# Nanobody design against a bacterial YdhG-like domain-containing protein

Target sequence: MAQPNKTVENDAAVEDCLDRVEPPERQADGRTVAALMARLSGETAHMWGAGIIGFGRYHYRYDSGREGDMCRIGFAPRKAELVFYLAGLDEADFAPLGRHRRGKGCLYIKRLSQIDMAVLERLIVQSIDHMDRIYPR

Starting nanobody sequence: QVQLQESGGGLVQAGGSLRLSCAASGIDGDVLYAAWYRQTPGKQRERIAIIYSAGATIYVDSVKGRFTISRDDAKNTMYLQMNSLIPEDTAVYYCNLKILSGGRRTNFWGRGTQVTVSS

This is the structural model for those sequences.
């Protein structure tokens, strides 16, 4: 049986993570993203893995037989940038976003001031819709 | 209960314009997005325009530049402005809202309005 990810079950742990984010402008951006994801998903934030702030939950099983749980959407405030964990998006979806980077299935944004927040909101809602389709609640 | 009512459909000559309206009542949560779909006989419903709560819009290629989705939040009404209509636009048009309420995301649909474009 694959080892599942562990969930940090209270908001104090998420708040502790956010409180440690530097510099202050990335902390503010992180709080903005957390509030946005909470509003759009209707979920409370939980800590996942190595510093992921996640919303919602789904169960996966790979062909290898490895299985576990993961957040449906999430982000991680990292040293150099915010890392977003979104699914079901194409290259064209990101074109109007503004300054960003993509790799290994992740979206990377240095500062929210460098992107269109309405487009980011759209990407998050699109990801939630995708997850609802492939992992019905 | 959330209810959607479309209006503004009808018969129009090719090259003409129509504005569809979708009046919503009973909204009990956050509207994540509003969309217009259309359906021709024998085909599946196609989403042709969508507007997200923060204002981002997406259109399918066949209507881009000719149709405009918009909303009036004060009236709880969504619109589809359809210009330069062609016979291929003939369809039943449906409005759709996706609403988050009580942690649950639900689609609501109107009953549809017929648009017929004659040559």
């Amino acid at each position: 049986m694959a080892q599942p990810n562990k969930t940090v079950e209270n908001d104090a742990a998420v708040e502790d993570c956010l409180d440690r984010v530097e510099p202050p402008e990335r902390q503010a951006d992180g709080r903005t993203v957390a509030a946005l994801m909470a509003r759009l998903s209707g979920e409370t934030a939980h800590m996942w893995g190595a510093g992921i702030i996640g919303f919602g939950r789904y169960h996966y099983r790979y062909d290898s037989g490895r299985e576990g749980d993961m957040c449906r959407i999430g982000f991680a405030p990292r040293k150099a940038e915010l890392v977003f964990y979104l699914a079901g998006l194409d290259e064209a979806d990101f074109a109007p976003l503004g300054r960003h980077r993509r790799g290994k299935g992740c979206l990377y944004i240095k500062r929210l001031s460098q992107i269109d927040m309405a487009v980011l909101e759209r990407l998050i809602v699109q990801s939630i819709d995708h997850m609802d389709r492939i992992y019905p609640r | 209960q959330v209810q959607l009512q479309e209006s503004g459909g009808g018969l129009v000559q090719a090259g003409g314009s129509l504005r569809l309206s979708c009046a919503a009542s009973g909204i009990d949560g956050d509207v994540l997005y509003a969309a217009w779909y259309r359906q021709t006989p024998g085909k599946q419903r196609e989403r042709i325009a969508i507007i997200y709560s923060a204002g981002a819009t997406i259109y399918v290629d066949s209507v881009k530049g000719r149709f405009t989705i918009s909303r009036d939040d004060a009236k709880n009404t969504m619109y589809l402005q359809m210009n330069s209509l062609i016979p291929e636009d003939t369809a039943v048009y449906y409005c759709n809202l996706k609403i988050l309420s009580g942690g649950r995301r639900t689609n609501f649909w109107g009953r549809g309005t017929q648009v017929t474009v004659s040559s």

The site on this YdhG-like protein has two parts. One is a helical face running from target Ala118 to Asp132, with the loop residue Arg137 nearby. The other is a helix end, target Arg39 to Ser41, followed by Gly42 in a loop. All three CDRs of the nanobody reach the site.

Structures and binding effects alike are computed by a model, not measured. Numbering is sequential along each chain and follows no antibody scheme, and residues belong to the binder unless marked as the target's. Each candidate is made from, and compared with, the parent sequence, meaning the best design so far.

Candidate 1. With Arg105Tyr, binding is expected to fall sharply. In CDR3, Arg105 hydrogen-bonds to the backbone of target Ser41, lies against target Ile128 and forms a salt bridge with target Asp132. The variant has no reliable pose. Tyrosine would end the repulsion from nearby target Arg137, but losing the bridge probably costs more.

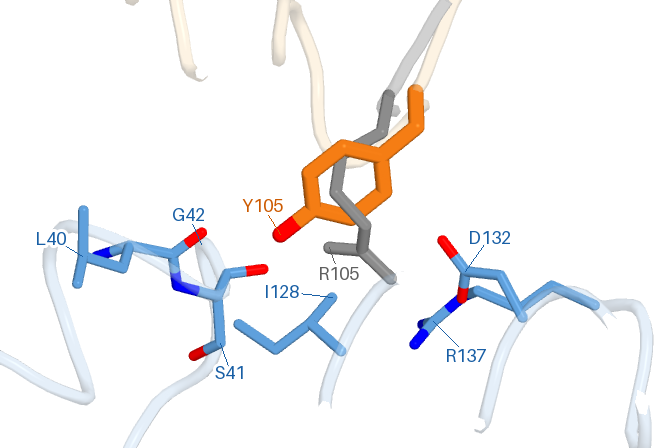
Arg105Tyr with target Ser41, Ile128, Asp132 and Arg137, showing the old side chain in gray, the new in orange and target residues in blue. The close-ups each come from a single predicted structure, whose polar contacts are dashed; only those that persist from model to model count as bonds in the text.

Candidate 2. With Ala54Val installed, the nanobody is predicted to be a far inferior binder. Ala54, in CDR2, rests against target Ala118 and Glu121. The model cannot place the variant with confidence, perhaps because a branched side chain does not fit so close to the helix.

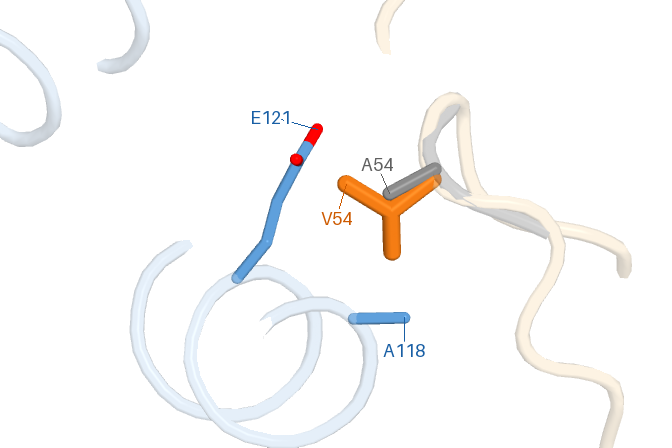
Ala54Val with target Ala118 and Glu121.

Candidate 3. Tyr52Arg/Leu100Ile badly hurts predicted binding. The CDR2 ring of Tyr52 covers target Arg122, Val125 and Gln126, while Leu100 in CDR3 touches target Ser41 and Gly42. No dependable complex emerges. Replacing the ring with a positive charge beside target Arg122 is a plausible cause, though the swaps cannot be separated.

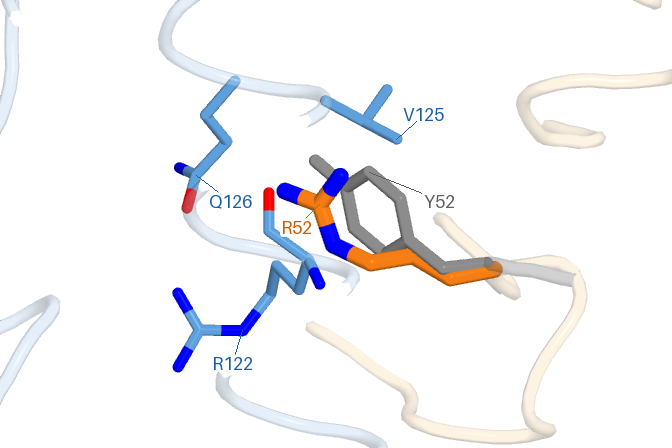
Tyr52Arg with target Arg122, Val125 and Gln126.

Candidate 4. Modelled binding strength for Ala54Asn is far lower than for the parent sequence, and the pose is uncertain. Asparagine is polar where valine is hydrophobic, yet both fare poorly. This points to limited room beside target Ala118 and Glu121.

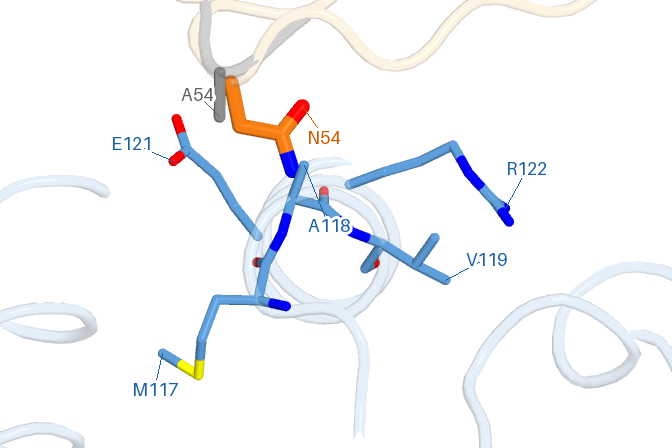
Ala54Asn with target Ala118, Glu121 and Arg122.

Candidate 5. The model suggests that Tyr52Arg/Lys98Glu leaves affinity much lower, with no trustworthy pose. Besides removing the Tyr52 ring, it reverses the charge of CDR3 Lys98, which forms a salt bridge with target Asp129. Both swaps would bring like charges together, so either could be responsible.

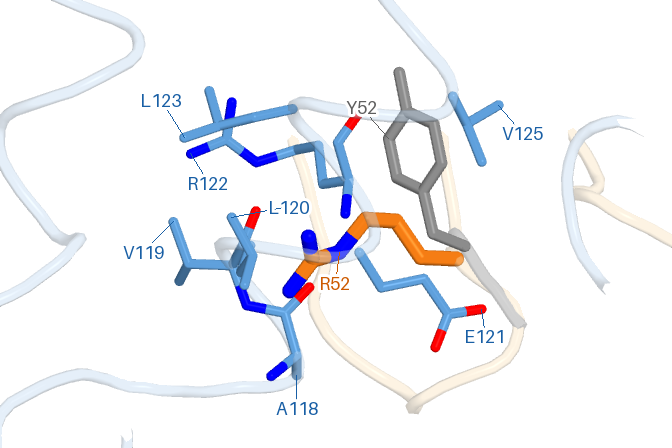
Tyr52Arg with target Glu121, Arg122 and Val125.

Candidate 6. With Ala54Gly, binding is expected to increase. The methyl group's contacts with target Ala118 and Glu121 give way to a hydrogen bond from the binder's backbone to target Glu121. Removing the side chain probably lets the loop settle closer to the helix. This candidate becomes the parent sequence.

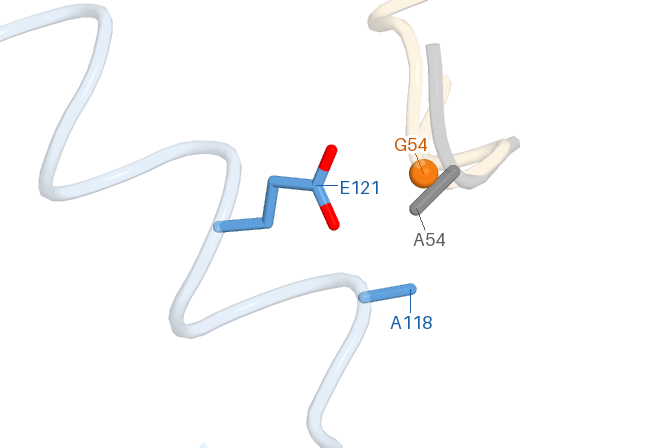
Ala54Gly with target Ala118 and Glu121.

Candidate 7. Asp30Glu/Ile58Leu is predicted to make a superior binder. In CDR1, Asp30 only grazes target Arg39, whereas the longer Glu30 lies against it and forms a salt bridge. In CDR2, Leu58 touches target Arg122 just as isoleucine does. Elsewhere, Leu100 loses contact with target Ser41. The bridge is an appealing explanation, but neither swap is tested alone. Both are carried forward.

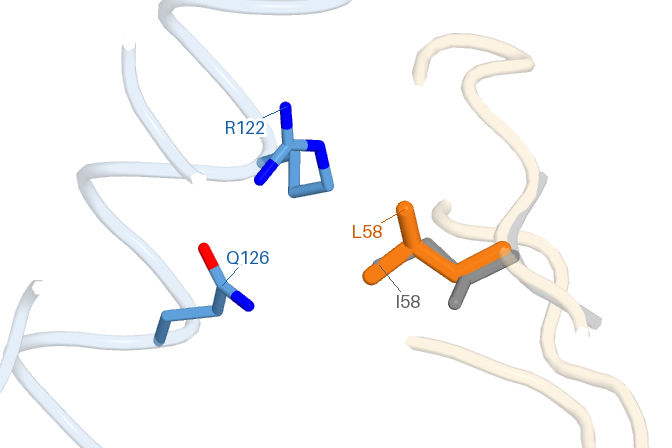
Ile58Leu with target Arg122 and Gln126.

Candidate 8. Ala56Asp helps computed binding. In CDR2, Ala56 touches target Ala118 and Arg122. Aspartate keeps both contacts, reaches target Val119 and adds a salt bridge to target Arg122. The gain likely comes from giving a charged partner to an arginine already flanked by Tyr52 and Leu58. The swap joins the parent sequence.

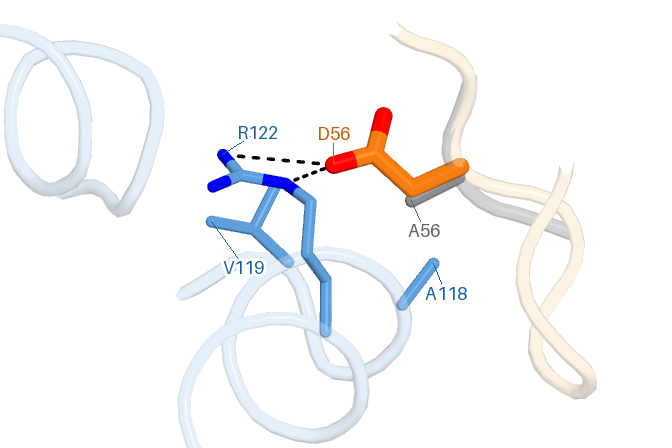
Ala56Asp with target Ala118, Val119 and Arg122.

Candidate 9. Predicted binding for Leu32Asp/Ser53Asp is far weaker than for the parent sequence. Leu32 in CDR1 makes a hydrophobic contact with target Leu40, and Ser53 in CDR2 hydrogen-bonds to target Glu121. The variant cannot be placed reliably. One aspartate would face a nonpolar surface and the other a negative charge, and either may explain the drop.

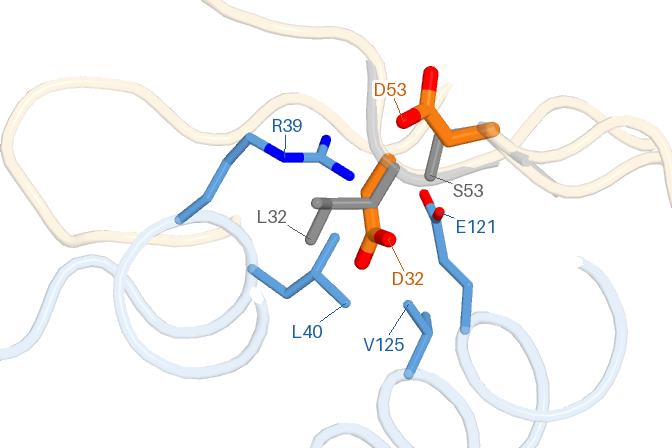
Leu32Asp/Ser53Asp with target Arg39, Leu40, Glu121 and Val125.

Candidate 10. The model suggests that Asp56Phe greatly lowers affinity. Phenylalanine still touches target Arg122, but the salt bridge and the contacts with target Ala118 and Val119 are gone. Glu30, Leu32 and Ser53 also lose their contacts with target Arg39, Leu40 and Glu121, respectively. Leu100 now meets target Arg39, and framework Arg47 pairs with target Asp129 while nearing the like-charged target Arg133. The bulky ring appears to shift the whole binder.

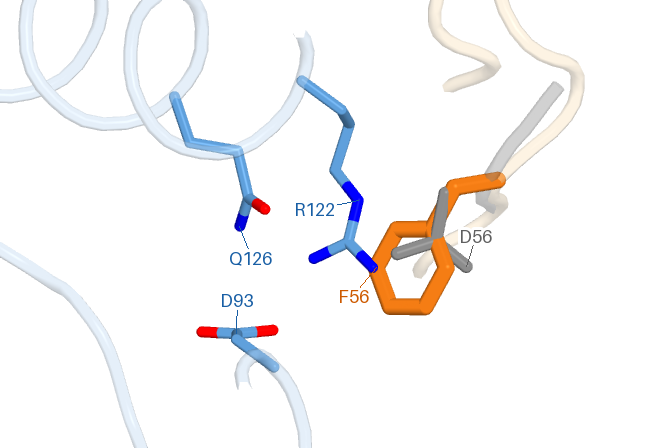
Asp56Phe with target Asp93, Arg122 and Gln126.

Candidate 11. With Ser53Arg, binding is expected to decrease steeply, and the model finds no convincing pose. Arginine could in principle pair with target Glu121, the hydrogen-bond partner of Ser53. It is much longer than serine, however, and may simply not fit.

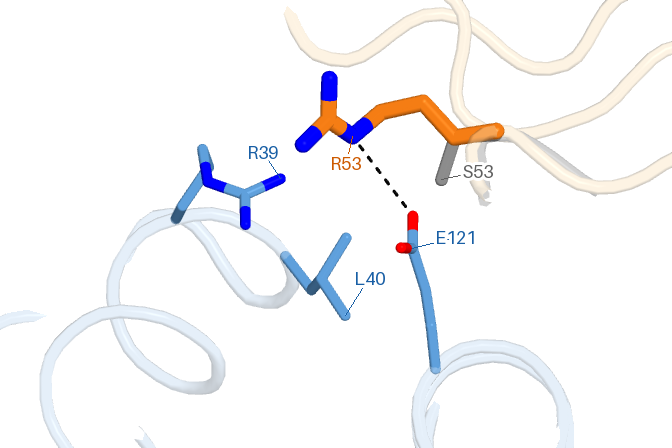
Ser53Arg with target Arg39, Leu40 and Glu121.

Candidate 12. With Lys98Phe installed, the nanobody is predicted to bind about as well as before. The salt bridge to target Asp129 is replaced by a ring lying against that residue. Either the bridge adds little or the new contact makes up for it. The parent sequence keeps Lys98.

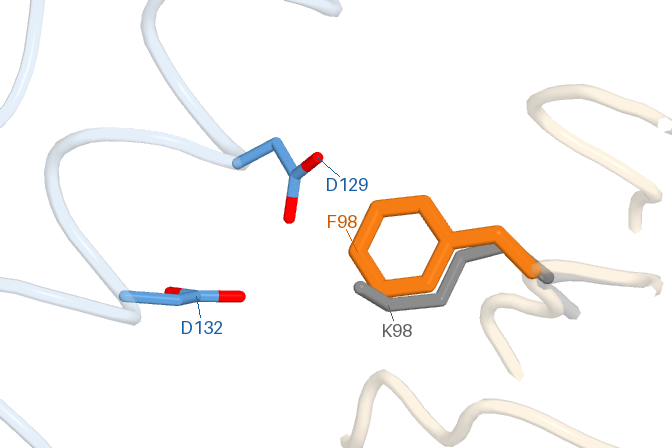
Lys98Phe with target Asp129 and Asp132.

Candidate 13. Ser53Arg/Asp56Ser severely hurts modelled binding and leaves the pose unresolved. Serine at 56 cannot form the salt bridge to target Arg122. Since Ser53Arg alone produces a large drop, this candidate says little about Asp56Ser itself.

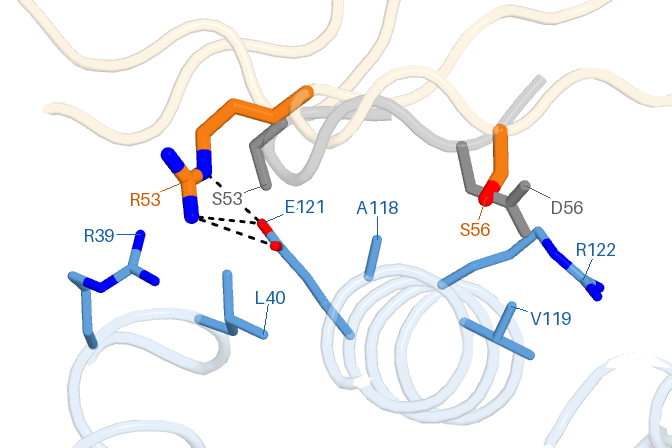
Ser53Arg/Asp56Ser with target Ala118, Val119, Glu121 and Arg122.

Candidate 14. Computed binding strength for Leu32Val/Tyr52Leu is far below that of the parent sequence, with no reliable complex. Both positions stay hydrophobic but shrink. Valine may fall short of target Leu40, and leucine may not span target Arg122, Val125 and Gln126 as the ring does. Their separate effects are unknown.

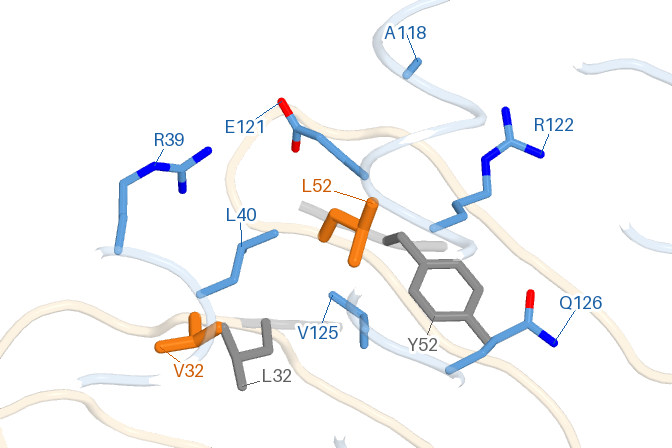
Leu32Val/Tyr52Leu with target Leu40, Arg122, Val125 and Gln126.

Candidate 15. The model suggests that Arg105Ser leaves affinity much lower and the pose uncertain. Serine is too short to link target Ser41, Ile128 and Asp132. With both a large and a small neutral replacement faring poorly, the position seems to need arginine's combination of reach and charge.

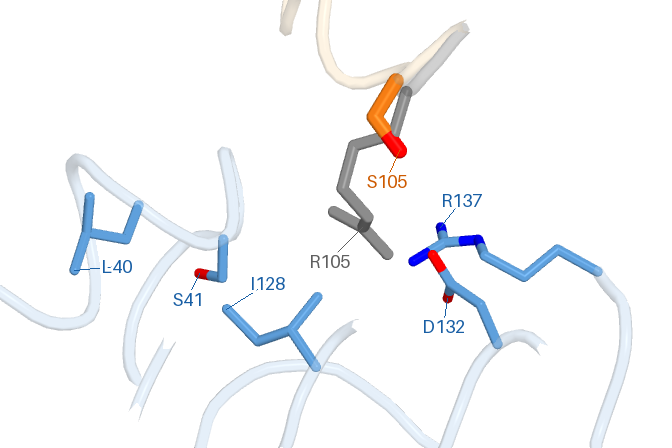
Arg105Ser with target Ser41, Ile128, Asp132 and Arg137.

Candidate 16. With Tyr33Trp/Gly54Asp, binding is expected to drop heavily. In CDR1, Tyr33 lies against target Val125 and Asp129 and hydrogen-bonds to the latter. No credible pose is found. Tryptophan is bulkier and lacks the hydroxyl, while aspartate would crowd and repel target Glu121. Earlier results at 54 suggest that aspartate could suffice to explain the loss.

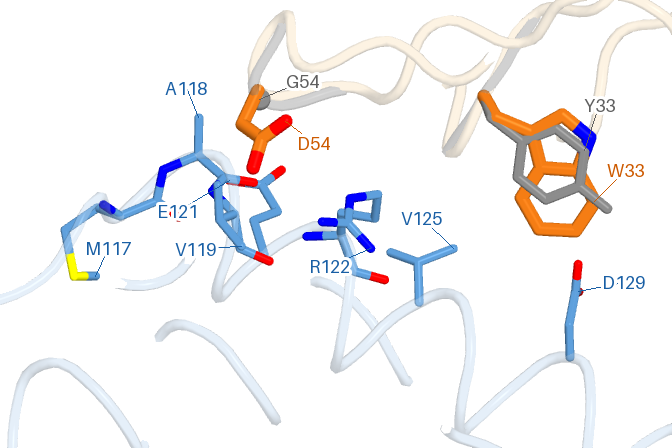
Tyr33Trp/Gly54Asp with target Ala118, Glu121, Val125 and Asp129.

Candidate 17. Gly54Ser is predicted to give an inferior binder. Serine keeps the backbone hydrogen bond to target Glu121, touches that residue and target Ala118, and adds a hydrogen bond to the latter's backbone. Asp56, meanwhile, loses contact with target Ala118. The added contacts do not explain the decline, though even a small side chain may strain this tight spot.

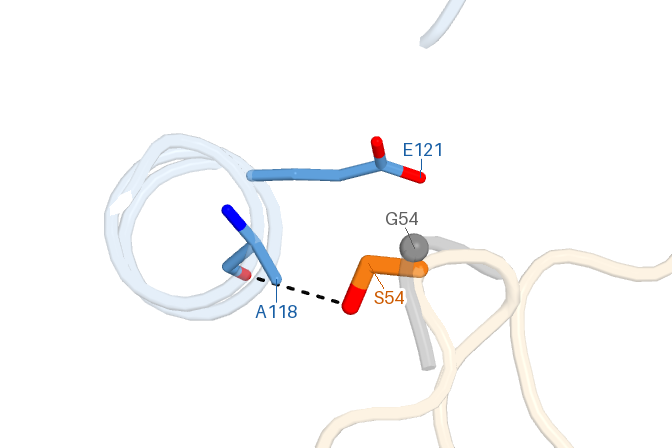
Gly54Ser with target Ala118 and Glu121.

The best design overall is candidate 8, which carries Asp30Glu/Ala54Gly/Ala56Asp/Ile58Leu. Its interface is modelled with confidence, and it is predicted to bind far better than the starting nanobody.

Final sequence: QVQLQESGGGLVQAGGSLRLSCAASGIDGEVLYAAWYRQTPGKQRERIAIIYSGGDTLYVDSVKGRFTISRDDAKNTMYLQMNSLIPEDTAVYYCNLKILSGGRRTNFWGRGTQVTVSS

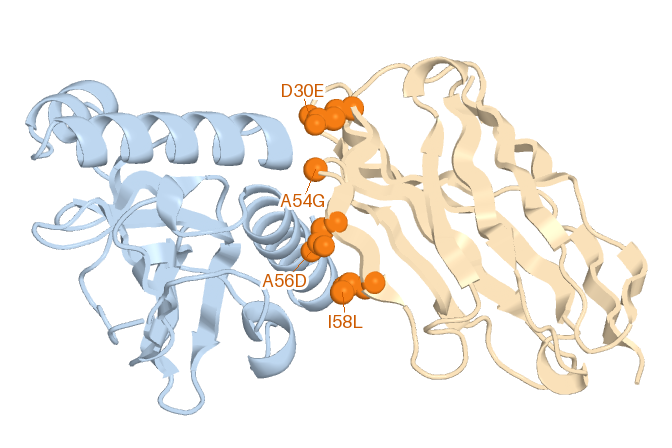
The final complex, with the target in pale blue, the binder in pale orange and the side chains that differ from the start as orange spheres.

For this target, the predictions favor a CDR2 that sits close to the helix, with glycine at 54 and a small hydrogen-bonding serine at 53, both facing target Glu121. They also favor complementary charges: Asp56 for target Arg122, Arg105 for target Asp132 and, less certainly, Glu30 for target Arg39. Position 98 accepts either lysine or phenylalanine against target Asp129.

The remaining interface rests on tyrosines at 33 and 52 over target Val125 and its neighbors, and on leucines at 32, 58 and 100 against target Leu40, Arg122 and Ser41/Gly42, respectively. These positions are only changed in pairs of swaps, so their individual needs are less certain.

The predictions argue against side chains at 54, arginine at 53, a bulky ring at 56 and neutral replacements for Arg105. Placing like charges face to face also looks risky, although the final design tolerates Arg105 near target Arg137 and Glu30 near target Glu121.